The binder covers exposed β-strands and their connecting loops on a PPC domain-containing protein from Chryseobacterium soli. In the starting design, a 67-residue minibinder, the second and third strands each pair with a stretch of target backbone, and an acidic loop runs between them.

Target sequence: MKYQFLYGSRWMARKIENTYIISINDGASIIAALKDFVQTQKIKAGKISGVGVINQVLLRFLSPFGKKYIEGKINATSDASDISGNISENEGKPMLHLHVVLRLSEHTVLDGLLMDGKVRGKAEFILHPMENQLVISKNKKGLTSFHLNSLN

Starting binder: MKEYTVIIYLDVGDKRVEIELTEYDDDDEDEFEDDDAPYAGLRRDDEEGKEYAIYFDDNGNVVIEEI

Folding the sequences together gives this model.
Amino acid sequence: MKYQFLYGSRWMARKIENTYIISINDGASIIAALKDFVQTQKIKAGKISGVGVINQVLLRFLSPFGKKYIEGKINATSDASDISGNISENEGKPMLHLHVVLRLSEHTVLDGLLMDGKVRGKAEFILHPMENQLVISKNKKGLTSFHLNSLN
Amino acid sequence: MKEYTVIIYLDVGDKRVEIELTEYDDDDEDEFEDDDAPYAGLRRDDEEGKEYAIYFDDNGNVVIEEI
């Protein structure tokens, strides 16, 4: 089999070689869907990018003064918007760090971290797992072997 | 521990987009480090791609400032 179809309650996906192509269902939370995907596929690290029409977007960004955070709740449906970022894991929990370029029109864009957003229609993502998470290990005789670790 | 919440409206083409903005004090570290979060950017492509920061000033007013 040269490819696999994968299904979840909020998404469907296809794995092609070492790449996942993920479609998120209409009305689904992007955050919840992607967390479910990476958890069910046991993906601990990777780079992800995608595009979708989204509504009920919650953005987070920094104030330029001090360490204050601003959250913006956008009460509109976007045009096709770009989402990109990283997937990681902390103590068994999937962690998403997603930046969104939220297009409100051809002339107006908001940038921020995507804290949540609901898909209108479909959203399509490409996920590249980290190549190898190699750790330094010793073989049965105590000899050290070096493995490529994406974190080094 | 003050939290500012302001509603602004952006005219975007032929529609008006409502945006609720809330500022949080920085003593709430519930999330993994958000130092990677960008400053808010409002870009408009109708004029050379100008960018604006959106933030609250010391009086709790929303400021949109070219950066």
């Amino acid at each position: 089999m040269k490819y696999q179809f994968l299904y979840g309650s909020r998404w469907m996906a296809r794995k092609i070689e070492n790449t996942y192509i993920i479609s998120i269902n209409d009305g689904a939370s992007i955050i919840a869907a992607l967390k479910d995907f990476v958890q069910t596929q046991k993906i601990k690290a990777g780079k992800i990018s995608g595009v979708g029409v989204i509504n009920q977007v919650l953005l987070r960004f920094l104030s330029p003064f001090g360490k204050k955070y601003i959250e913006g709740k956008i009460n509109a449906t976007s045009d096709a918007s770009d989402i990109s970022g990283n997937i990681s894991e902390n103590e068994g929990k999937p962690m998403l760090h997603l930046h969104v370029v939220l297009r409100l029109s051809e002339h107006t864009v908001l940038d921020g971290l995507l804290m949540d957003g609901k898909v209108r229609g479909k959203a399509e993502f490409i996920l590249h797992p980290m190549e190898n998470q190699l750790v330094i290990s010793k073989n049965k005789k105590g000899l050290t072997s070096f493995h490529l670790n994406s974190l080094n | 521990m003050k939290e500012y919440t302001v509603i602004i409206y952006l005219d975007v083409g032929d529609k008006r987009v409502e945006i609720e903005l809330t500022e949080y004090d920085d003593d709430d570290e519930d999330e993994f480090e958000d130092d990677d979060a960008p400053y808010a950017g409002l870009r408009r492509d109708d004029e050379e791609g100008k960018e604006y920061a959106i933030y609250f000033d010391d009086n709790g007013n929303v400021v949109i400032e070219e950066i």

All structures and binding effects here come from evaluating computer models, not from measurement. Each mutant is a variant of the binder, compared with the working design, meaning the best one so far.

What does L21H do in the binder's second strand? It brings a large predicted loss. L21 rests against target I70, whereas the mutant has no reliable bound arrangement. A polar ring probably suits this hydrophobic contact poorly.

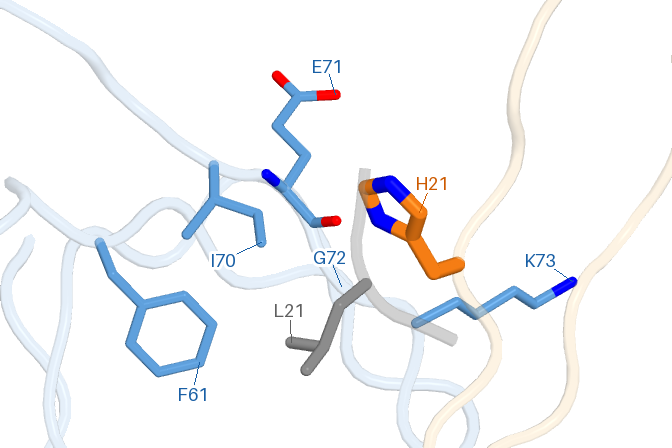
L21H near target F61 and I70, with the old side chain gray, the new one orange and target residues blue. Here and below, any dashes link polar atoms that lie close in one sampled model; the text counts only contacts that most of the models share.

How does E23A/Y39Q fare, changing the second strand and the long loop? Predicted binding is reduced. Binder E23 lies against target K68, and binder Y39 against target L62, S63 and P64, but their smaller replacements only graze the surface. Either loss of packing could be responsible.

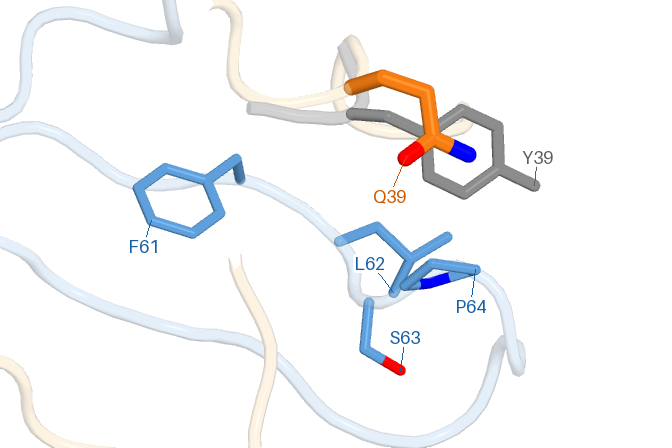
Y39Q beside target F61, L62, S63 and P64.

What if D36E lengthens an acidic side chain in that loop? Predicted binding is essentially unchanged. Both side chains just brush target H97, and binder P38 loses its contact with target L113 at no evident cost. The starting design stays.

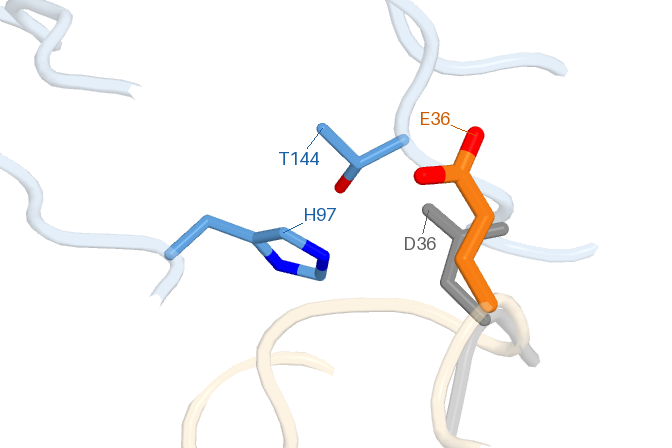
D36E with target H97 and T144.

And two loop histidines, D36H/D45H? The modelled interface is about as good as before. Binder H36 gives up the faint contact with target H97, while binder H45 keeps the backbone hydrogen bond to target H107 and adds packing against it. Such a bond needs no particular side chain, which may explain the tolerance.

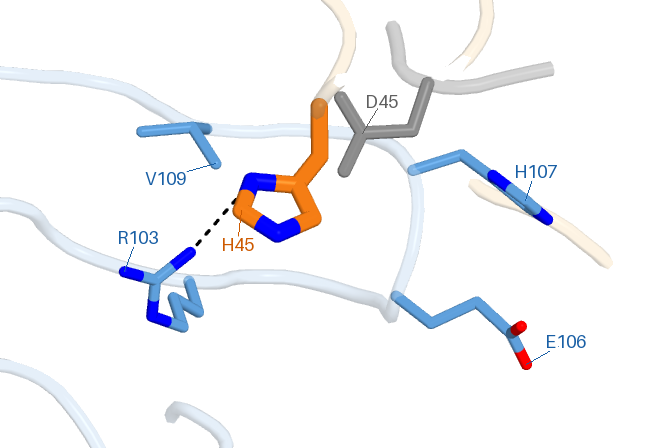
D45H near target R103, E106, H107 and V109.

What comes of replacing two acids with E23L/D34P? The modelled interface improves, and this mutant becomes the working design. Binder L23 packs against target K68, as the glutamate did. Binder P34 skims target L62, where the aspartate skimmed R60, Y69 and L113. Elsewhere, binder E20 gains a salt bridge to target K73. Leucine may suit lysine's hydrocarbon stem and proline may stiffen the loop, but their contributions cannot be separated.

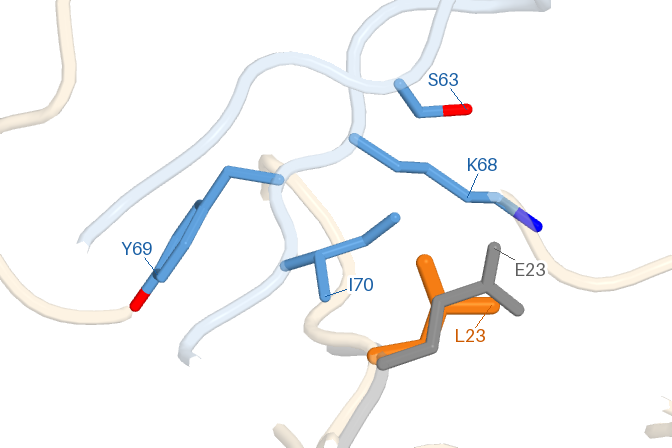
E23L beside target S63, K68, Y69 and I70.

How about E29L, also in the long loop? The result is a predicted loss. Binder E29 has no lasting target contact, and leucine gains only a glancing one with target K67, while binder F32 comes away from target R60. The loop may settle less favorably with an exposed hydrophobic residue.

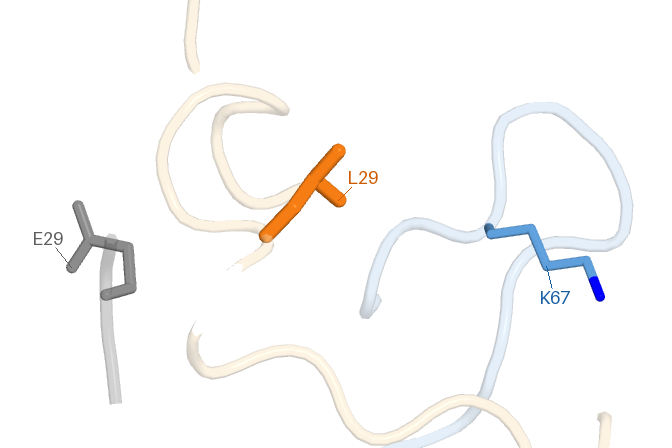
E29L near target K67, with the old binder overlaid on the new pose.

What happens with R43Y in the third strand? The modelled interface deteriorates sharply. Binder R43 makes a backbone hydrogen bond with target V109; tyrosine packs on target T108 instead, and the binder shifts. New contacts form, including a backbone bond from binder L42 to target D111, but binder D26 and P38 lose theirs to target K67 and L62. The ring appears to disturb the backbone pairing.

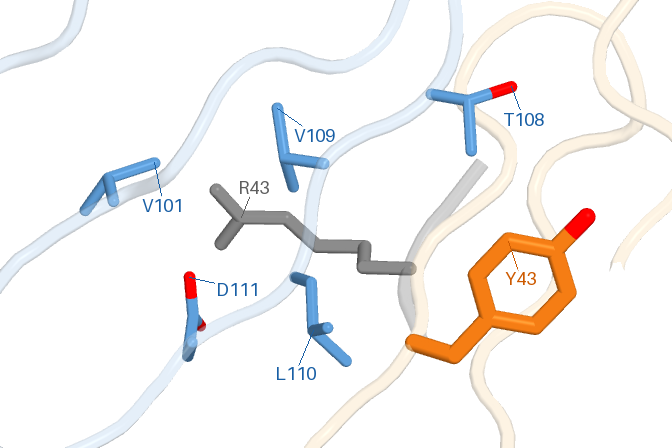
R43Y among target T108, V109, L110 and D111.

Where does trimming two side chains with E3A/A37G lead? Predicted binding is greatly reduced. Binder E3, in the first strand, loses its salt bridge to target K68. In the loop, binder A37 fits against target F61, L62 and L113, whereas glycine scarcely reaches L62. Binder D26 and F32 also lose contacts, so the disturbance seems to spread along the loop.

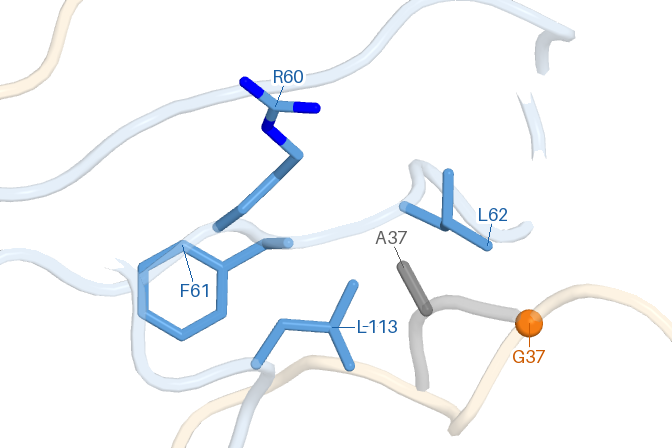
A37G with target R60, F61, L62 and L113.

What does E3A do alone? It gives a predicted loss, though a smaller one than the pair. The salt bridge to target K68 goes, along with the bridge from binder E20 to target K73 and the backbone bond from binder D26 to target K67. The acid thus seems useful itself, and A37G probably added to the previous loss.

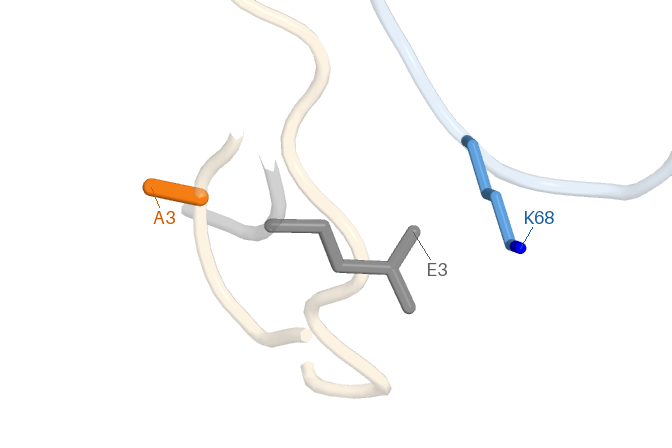
E3A and target K68.

What follows from E20P/E33K, in the second strand and the loop? Predicted binding falls steeply, and the models give no dependable pose. Binder E20 holds target K73 through both a backbone hydrogen bond and a salt bridge, while binder E33 has no regular partner. Proline lacks both the amide hydrogen and the charge, making it the likelier cause, though E33K is not tested alone.

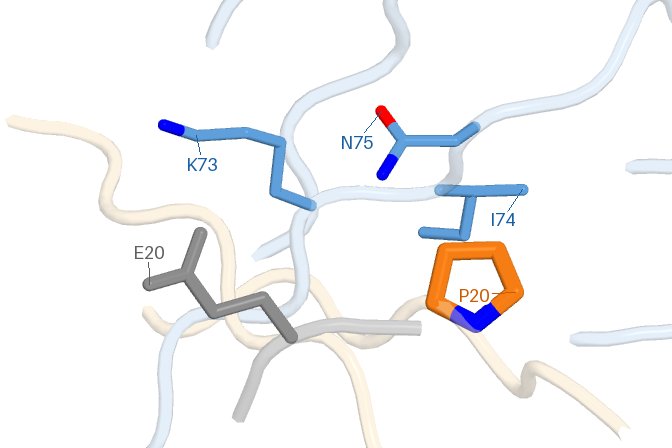
E20P near target K73, I74 and N75, with the mutant overlaid on the earlier pose.

How does R44Q/D45Q play out at the end of the third strand? A large predicted loss follows, with no trustworthy placement of the binder. Binder R44 only brushes target H107 and T108, and binder D45 bonds to H107 through the backbone. Since histidine was tolerated at 45, aspartate seems dispensable there; these contacts do not explain so large an effect.

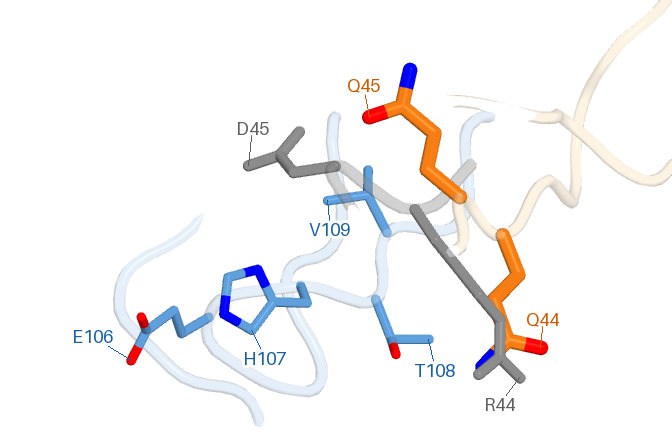
R44Q/D45Q near target E106, H107, T108 and V109, with the mutant overlaid on the earlier pose.

And two glutamines in the long loop, E33Q/Y39Q? Predicted binding holds roughly level, and the working design stays. Binder position 33 remains out of steady contact. Binder Y39, which now packs only on target P64, loses that contact, while binder D45 gains a hydrogen bond to target H107. Tyrosine therefore looks inessential in this background.

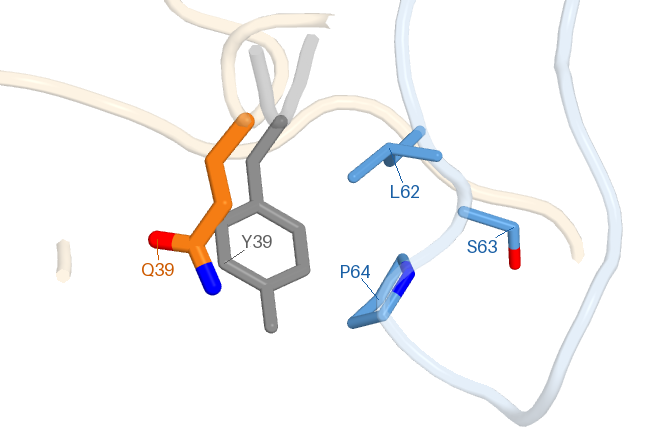
Y39Q beside target L62, S63 and P64.

What is the effect of A40Y/R44T in the third strand? The modelled interface becomes far worse. Binder Y40 packs on target F61 just as alanine did, and binder T44 still grazes target H107, though no longer T108. Tyrosine may crowd a tight space, or R44 may matter beyond its light contacts, as both mutants that replace it fare badly.

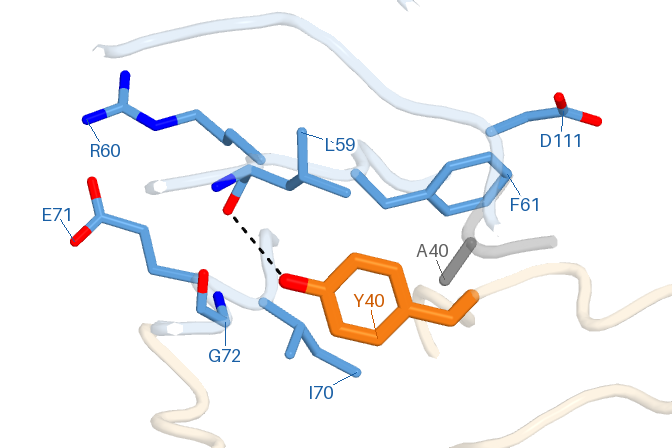
A40Y among target L59, F61, I70 and D111.

What about K15W/L21H, both in the second strand? This is a large predicted loss, without a credible pose. Binder K15 makes only passing contact with target T77 and L104, whereas binder L21 is seated on target F61 and I70. L21H alone did comparable harm in the starting design, so little can be concluded about the tryptophan.

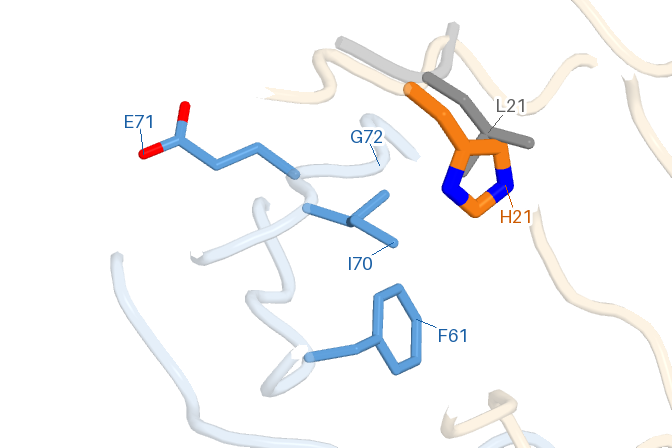
L21H beside target F61, I70, E71 and G72.

What does removing the ring with Y24A do to that strand? Predicted binding is much reduced. Binder Y24 pairs its backbone with target Y69 and lays its ring on target Y69 and E71. Alanine keeps only faint contact with target K68 and Y69, and binder D26 and F32 lose their contacts too. The ring probably helps hold the strand's end in place.

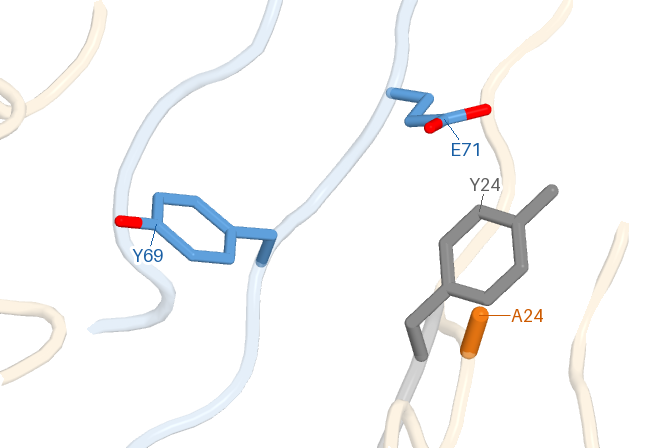
Y24A with target Y69 and E71.

How does the shorter, neutral side chain of E33N fare in the loop? It yields a large predicted gain and becomes the working design. Binder E33 had no steady contact, and asparagine merely brushes target F65, but the pose shifts. Binder D36 now hydrogen-bonds to target S63 and the backbone of F65, and binder D25 packs on target K68. In exchange, binder L23, F32 and P38 lose their contacts with target K68, R60 and L62, respectively. The benefit seems indirect, perhaps from a reshaped loop. Charge removal alone is an unlikely explanation, since the mutant carrying E33Q showed no predicted gain.

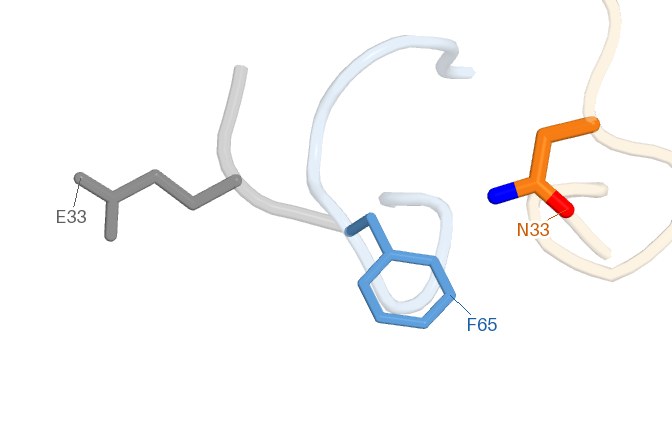
E33N near target F65, with the old binder overlaid on the new pose.

The best design overall carries E23L/E33N/D34P. Its modelled interface is confidently placed and far better than the starting one.

Final binder: MKEYTVIIYLDVGDKRVEIELTLYDDDDEDEFNPDDAPYAGLRRDDEEGKEYAIYFDDNGNVVIEEI

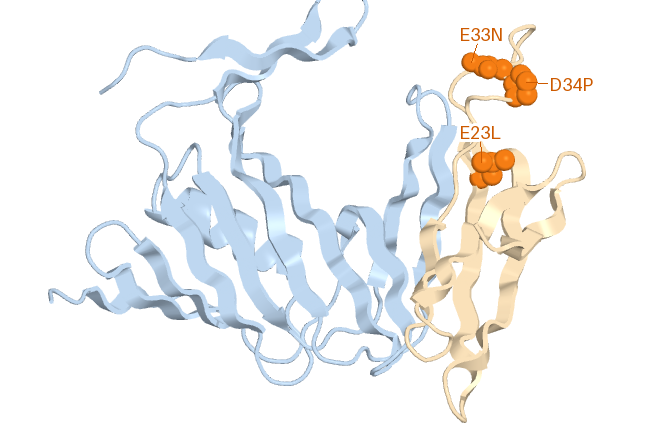
The final complex, with the target pale blue, the binder pale orange and the changed side chains as orange spheres.

What does this target want from a binder? The predictions favor backbone pairing along two stretches: binder E18, E20, T22, Y24 and D26 with target N75, K73, E71, Y69 and K67, and binder R43 and D45 with target V109 and H107. They favor hydrophobic leucine at binder position 21 against target I70, and an aromatic ring at 24 over target Y69 and E71. Binder V12, V17, I19, L42 and F56 add packing, though none was varied.

Acids at binder positions 3 and 20 appear to suit the target's lysines, although the E3 bridge is seen only before the final shift. In the loop, the models prefer N33 alongside P34, with D36 bonding to the target around S63 and F65. They disfavor histidine at 21, tyrosine at 43, leucine at 29 and alanine at 3 or 24. On evidence from paired substitutions only, they also argue against proline at 20, glycine at 37, a bulky ring at 40 and replacing R44.